# Mutations at the interface of a minibinder and a HEPN domain protein

The target is a HEPN domain-containing protein from the TACK group of archaea, possibly one domain of a longer chain. Its site is mostly helical, with both hydrophobic and charged side chains, and an 87-residue minibinder meets it through binder helices 1 and 3.

Target sequence: MMDEYRKGWALRYLREAKAELEAARKIPYMAPSLVVESIRKARNAIYYSLGEPAFIEVLVREEARKVKPTNDSVLRFLMEIEEMVQQLAQLEEVNGEAMMNQADTLVQIATDIVETLTEERFEN

Starting binder: NEAERKRIKRQLIEIVDELISEVGELLKQDPTDEELEEALNKIYDVQEILKEAAKKDPKDQKLVDILSAVLTLAANRIEDILEENAQ

Structure prediction before any mutation:
């Protein structure tokens, strides 16, 4: 069951992720860094909603270090998200549309989880 | 109906939250192989429930995929420990 500390952080990260994604749509020259920040915060909102975020971070990072890549496309998506958050992708040119799509998907998932668990309605 | 589907979705997210928290605590307590296998079986059971939920509402497929992937990460960790213990 999610406690008030985790609720507060999940809500805060989600709101910031949404704001940064909106800003990325409006300010194209800043979009790569804003999209990465949006992804990081949406990921954190999900992690704070699903048990202990530090534990999930360890699980993701340990899996990402394995030599054998997973065939599971969703696990590969999580591995790519973790790589971007570790800022390796921020130092390189990346496809902005692919990153924008990943950010949008992750924010939608985070919104669905956080609103369900906190009964918060963002459109009210 | 929509209200019932939302309640079911909430229950799925809460089950995953509770199970991931349970696994996190279990791994801190030097668990027996039997405890690890029980946790693994719970993970697989919840993943089947998630798979069935996605069939009933395809719009939730992305949510279900993320929840199931987090469970797979936990299962992989447990399987790694079981392999180490068997050596």
């Amino acid at each position: 069951m999610m406690d008030e500390y985790r609720k507060g952080w999940a809500l805060r990260y989600l709101r910031e992720a949404k704001a940064e994604l909106e800003a990325a749509r409006k300010i194209p020259y800043m979009a790569p860094s804003l999209v990465v920040e949006s992804i990081r915060k949406a990921r954190n909102a999900i992690y704070y909603s699903l048990g202990e975020p530090a534990f999930i971070e360890v699980l993701v990072r340990e899996e990402a270090r394995k030599v054998k890549p997973t065939n599971d496309s969703v696990l590969r998506f999580l591995m790519e998200i973790e790589e971007m958050v570790q800022q390796l992708a921020q130092l390189e040119e990346v496809n902005g549309e692919a990153m924008m799509n990943q950010a949008d998907t992750l924010v939608q998932i985070a919104t669905d989880i956080v609103e369900t668990l906190t009964e918060e309605r963002f459109e009210n | 109906n929509e209200a019932e589907r939302k309640r079911i979705k909430r229950q799925l997210i809460e089950i995953v939250d509770e199970l991931i928290s349970e696994v996190g605590e279990l791994l801190k307590q030097d668990p027996t192989d039997e405890e690890l296998e029980e946790a693994l079986n719970k993970i697989y059971d919840v993943q089947e429930i998630l798979k069935e939920a996605a069939k009933k509402d395809p719009k939730d497929q992305k949510l279900v995929d993320i929840l199931s992937a987090v469970l797979t990460l936990a299962a992989n960790r447990i399987e790694d420990i079981l392999e180490e213990n068997a050596q």

All structures here are modelled, so every effect on binding is a prediction rather than a measurement. Each variant mutates the template, meaning the best binder so far.

## Helix 1 side chains

The first variant has leucine in place of Lys9, which forms a salt bridge with target Asp112, and glutamine in place of Val23, which rests against target Phe55. Binding is expected to decrease relative to the template. No reliable pose emerges, so neither mutation's role can be traced.

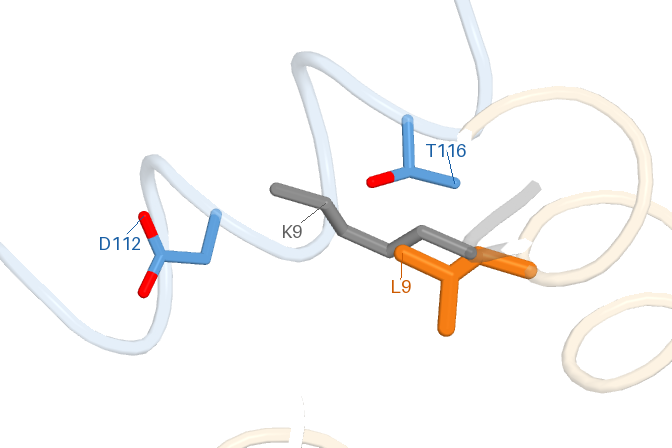
Leucine (orange) in place of Lys9 (gray), with target Asp112 and Thr116 (blue). These views use one predicted model apiece and draw its polar contacts as dashes; some don't hold up in repeat predictions, and the text doesn't count them.

Arginine in place of Glu18 alters a residue that grazes target Met1. With this mutation, binding is predicted to stay about the same. Arg18 finds no stable partner, suggesting that charge matters little here.

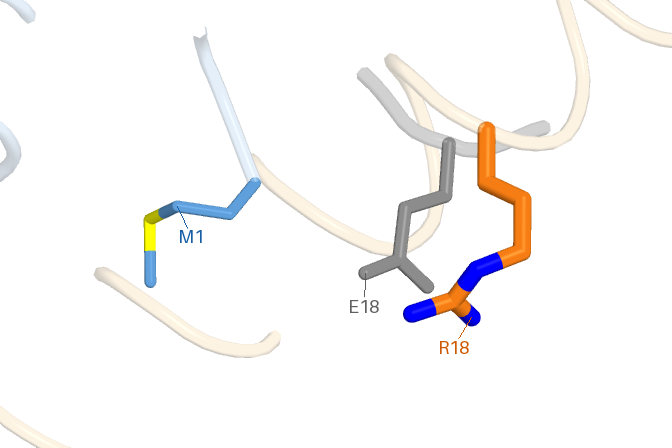
Arginine in place of Glu18, with target Met1.

## The surface around target Leu50

Tyrosine in place of Val70 enlarges a side chain in faint contact with target Leu50 and Ile56. The prediction is greatly improved binding, and this variant becomes the template. Tyr70 lies against target Ile46, Tyr47, Leu50, Ile56 and Leu78, probably filling hydrophobic space that valine leaves open.

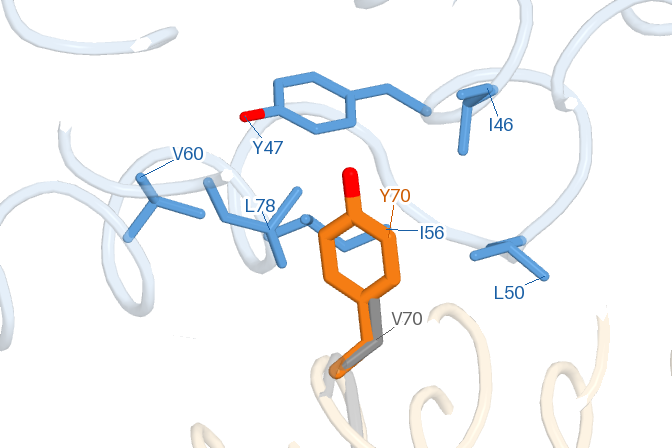
Tyrosine in place of Val70, with target Ile46, Tyr47, Leu50, Ile56, Val60 and Leu78.

Leucine in place of Asp17 comes with tyrosine in place of Ala74. Asp17 pairs with target Arg6, touches target Leu50 and hydrogen-bonds to the backbone of target Gly51, while Ala74 brushes target Leu59. Set against the template, this is a much weaker predicted binder. Leu17 meets target Leu50 and Leu117, and Tyr74 meets target Phe55 and Leu59, but binder Ile20 and Val23 lose hold of that phenylalanine. Lost polar bonds, crowding by the tyrosine, or both could be responsible.

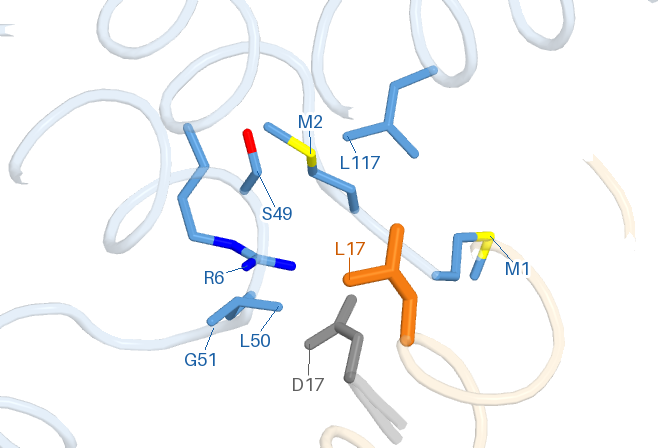
Leucine in place of Asp17, with target residues including Arg6, Leu50, Gly51 and Leu117.

Arginine in place of Tyr70 changes the residue in the hydrophobic cluster, and leucine in place of Asp80 changes the salt-bridge partner of target Lys66. Binding is expected to fall far below that of the template. The binder adopts a different pose, with Leu80 against target Phe55. Arg70 touches target Leu50 and hydrogen-bonds to the backbone of target Ser49, but sits near target Arg6. Repulsion there and the lost salt bridge may both contribute.

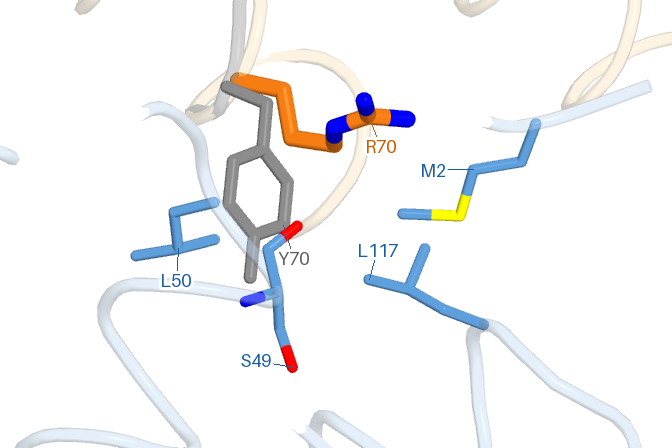
Arginine in place of Tyr70, with the old binder overlaid on the new pose beside target Met2, Ser49, Leu50 and Leu117.

## The target's Asp112 helix and Arg6

Glycine in place of Ile13 removes a side chain lying against target Ile113, Thr116 and Leu117. With this mutation, modelled binding weakens sharply. Gly13 only skims target Met1, and binder Lys9 loses its salt bridge. Lost hydrophobic packing is a likely cause, perhaps compounded by glycine's tendency to destabilize helices.

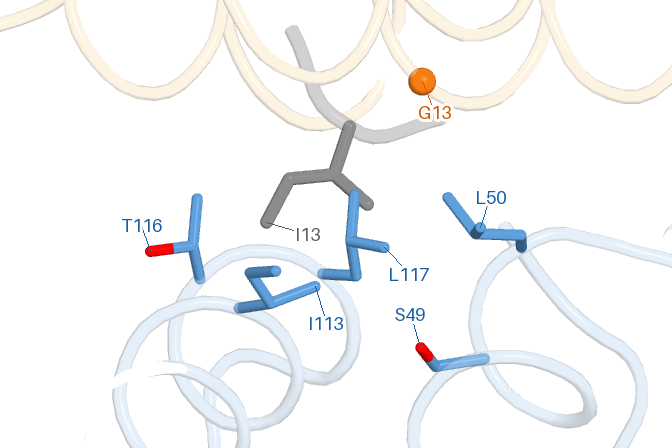
Glycine in place of Ile13, with target Ser49, Leu50, Ile113, Thr116 and Leu117.

Leucine in place of Asp60, which has no stable contact in the template, accompanies valine in place of Tyr70, which occupies the cluster around target Leu50. The computed result is much stronger binding, and this variant becomes the template. The pose shifts: Val70 touches target Leu50, binder Lys62 replaces Lys9 as the partner of target Asp112, and binder Leu63 reaches target Thr116. Binder Ile13 leaves target Ile113 and Thr116.

Because Val70 is restored, Leu60 is the only difference from the starting binder and accounts for the gain over it. Leu60 has no stable target contact, so the effect seems indirect. Asp60 lies near target Asp112 in the starting model, and removing that like charge may allow a better fit.

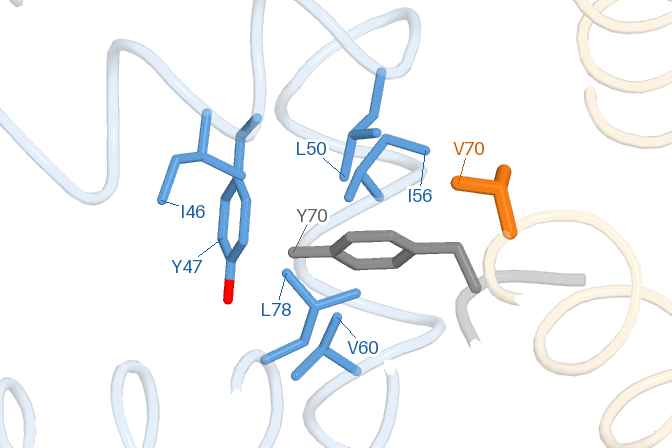
Valine in place of Tyr70, with target Ile46, Tyr47, Leu50, Ile56, Val60 and Leu78.

Lysine in place of Arg10 and phenylalanine in place of Asp17 alter the salt-bridge partners of target Glu119 and Arg6, respectively. Compared with the template, this is a far weaker binder in the model. Lys10 only grazes target Thr116, while Phe17 lies against target Arg6, Ser49, Leu50 and Gly51. The added packing apparently cannot offset the lost charge pairing.

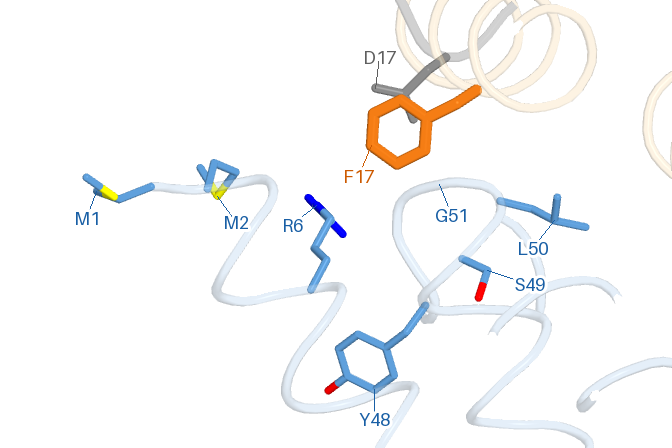
Phenylalanine in place of Asp17, with target residues including Arg6, Ser49, Leu50 and Gly51.

## The target's amino terminus and Leu59 helix

Methionine in place of Glu18 changes a residue with no stable target contact. Binding is expected to stay level with the template. Met18 hardly reaches target Met1, consistent with a peripheral position.

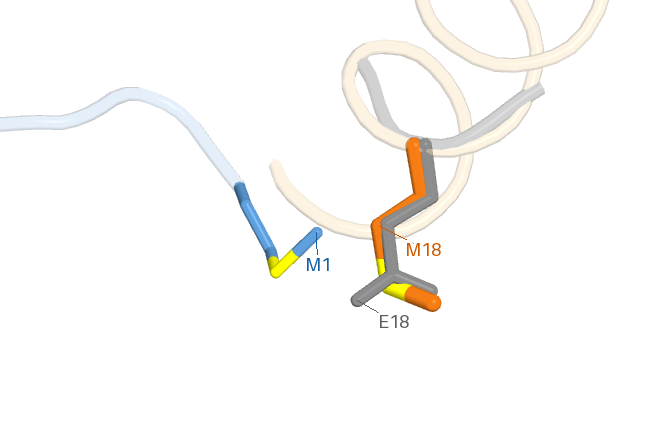
Methionine in place of Glu18, with target Met1.

Lysine in place of Arg7, which lacks a stable partner, comes with tyrosine in place of Arg77, which lies along target Leu59 and Glu62. With both introduced, predicted binding is about the same. Lys7 remains unengaged, while Tyr77 keeps arginine's contacts and adds target Val58, apparently to little effect.

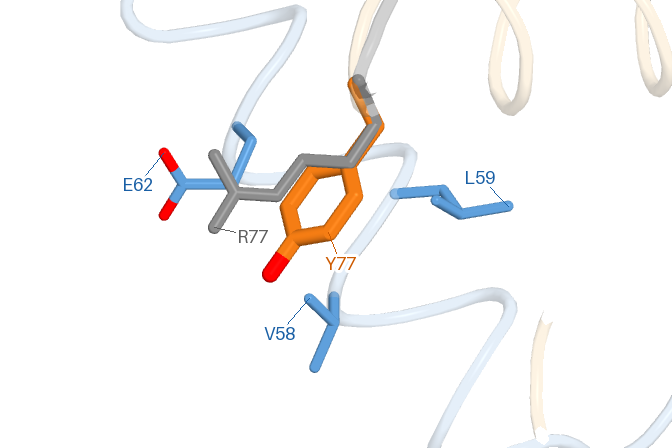
Tyrosine in place of Arg77, with target Val58, Leu59 and Glu62.

The next variant has lysine in place of Glu14, which touches target Met1, and glutamate in place of Asp30, a loop residue without stable target contact. The prediction is unaffected binding. Lys14 brushes target Met1 and Glu30 gains no partner, suggesting that neither contributes much.

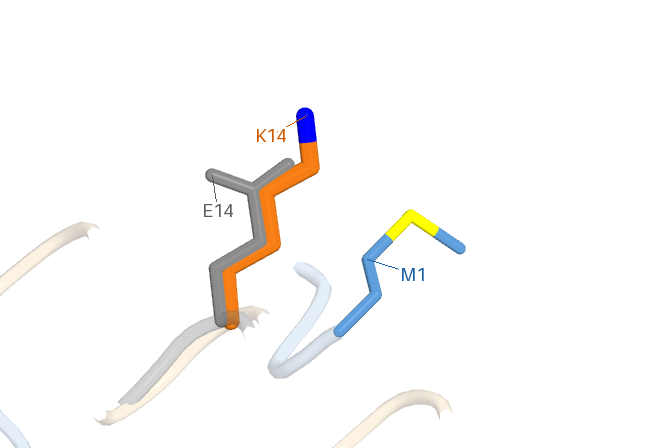
Lysine in place of Glu14, with target Met1.

Threonine in place of Ile13, now resting on target Leu117, accompanies histidine in place of Arg77, the neighbor of target Leu59 and Glu62. Against the template, this is an equivalent predicted binder. Thr13 contacts target Met1, while His77 retains target Leu59 and hydrogen-bonds to target Glu62. Position 13 may matter less since the pose shifted, or threonine may supply bulk that glycine lacks.

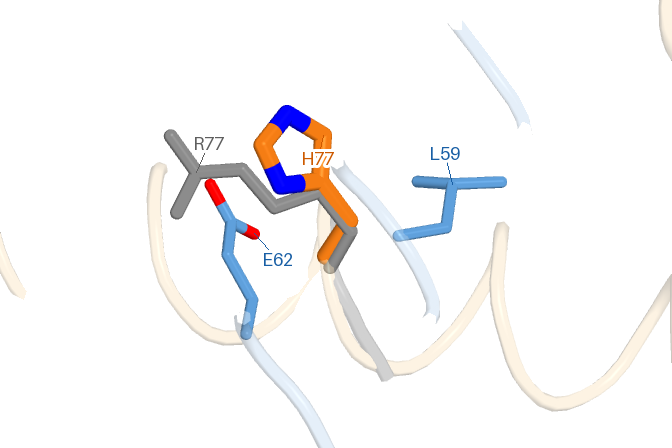
Histidine in place of Arg77, with target Leu59 and Glu62.

Alanine in place of Gly24 adds a methyl group where the binder skims target Phe55. Binding is expected to match the template. Ala24 settles against the ring while binder Glu14 loses target Met1, changes probably too small to matter.

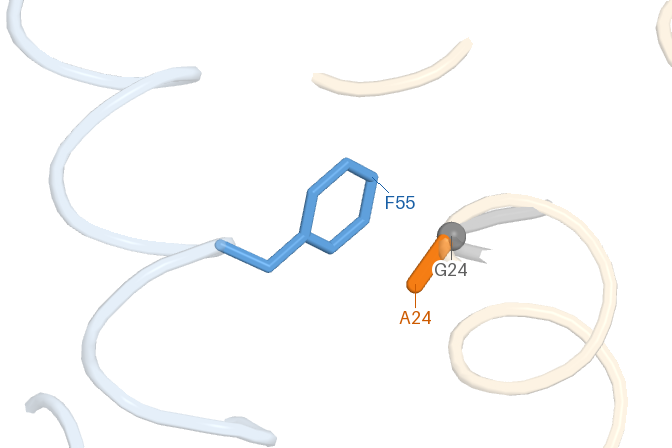
Alanine in place of Gly24, with target Phe55.

Lysine in place of Glu14, the neighbor of target Met1, now appears alone. With this mutation, computed binding stays about the same. Lys14 also lies against target Met1, so the contact seems indifferent to charge.

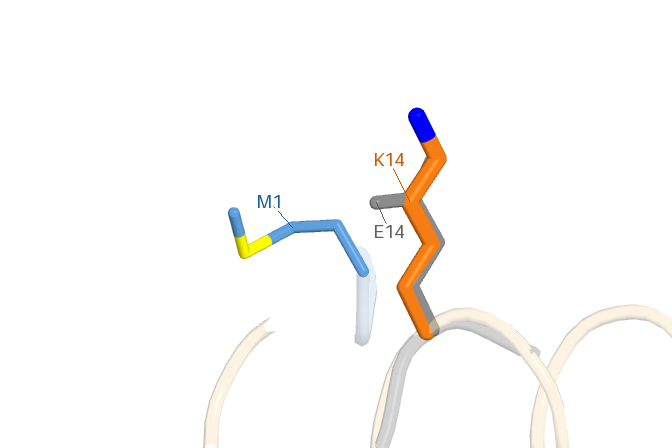
Lysine in place of Glu14, shown beside target Met1.

## Helix 3 and neighboring contacts

Tyrosine in place of Glu14 and methionine in place of Val70 alter contacts with target Met1 and Leu50, respectively. The prediction is much poorer binding. Tyr14 has no stable partner, and Met70 still touches target Leu50. These contacts do not explain so large a loss, and bulk alone is a doubtful cause because Tyr70 fits the earlier pose.

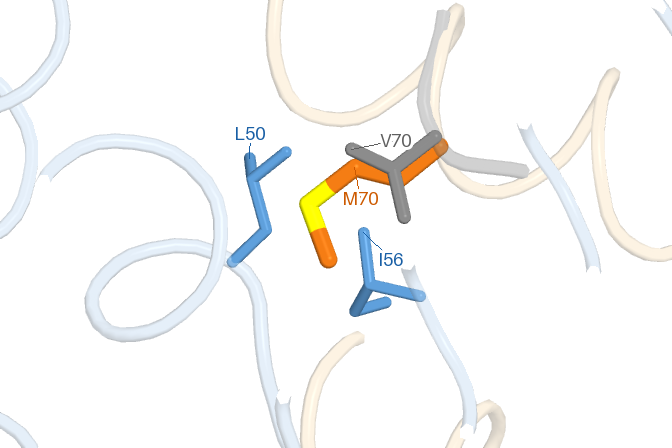
Methionine in place of Val70, with target Leu50 and Ile56.

Glutamate in place of Asp65 and glycine in place of Ala74 change residues that graze target Val74 and Leu59, respectively. This variant is modelled as binding about as well as the template. Both contacts stay faint, which probably explains the tolerance.

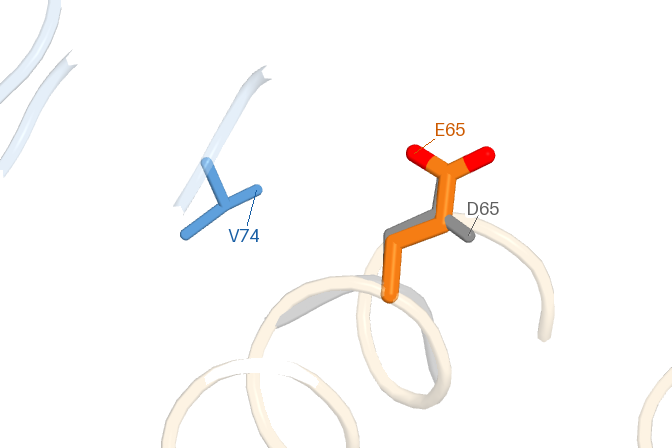
Glutamate in place of Asp65, with target Val74.

## What the target favors

The best design carries only leucine in place of Asp60 and is predicted to bind far better than the starting binder.

Final binder: NEAERKRIKRQLIEIVDELISEVGELLKQDPTDEELEEALNKIYDVQEILKEAAKKDPKLQKLVDILSAVLTLAANRIEDILEENAQ

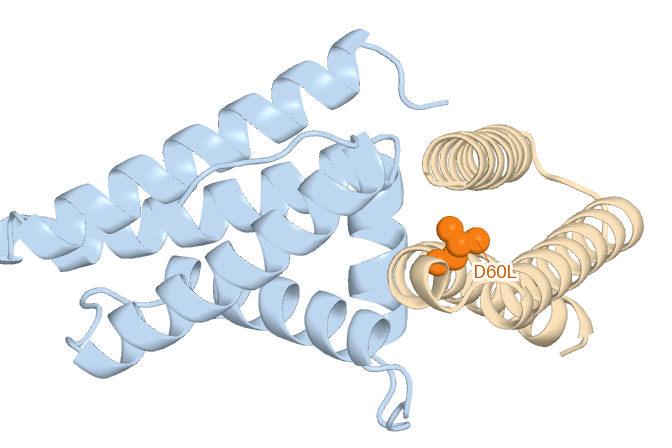
The final complex, with the target pale blue, the binder pale orange and the changed side chain, Leu60, as orange spheres.

The predictions favor a hydrophobic center. On helix 3, binder Leu63, Ile66 and Leu67 cover the patch formed by target Ile113, Thr116 and Leu117. Binder Val70 meets target Leu50, and binder Leu73 sits among target Leu59, Val60, Glu63 and Leu75. On helix 1, binder Ile13 meets target Leu117, while binder Ile20 and Leu27 cover target Phe55. Most of these roles rest on modelled contacts alone.

Around this center, the models favor complementary charges: binder Arg10, Asp17, Lys62 and Asp80 pair with target Glu119, Arg6, Asp112 and Lys66, respectively. Leucine is preferred to aspartate at binder position 60. Tyrosine at position 70 helps the starting binder but is untested alongside Leu60. Binder positions 18, 24 and 77 tolerate the substitutions tried.

The predictions disfavor glycine at binder position 13. They also caution against hydrophobic replacements for binder Asp17, arginine or methionine at position 70, and broken salt bridges, although that evidence comes from paired mutations.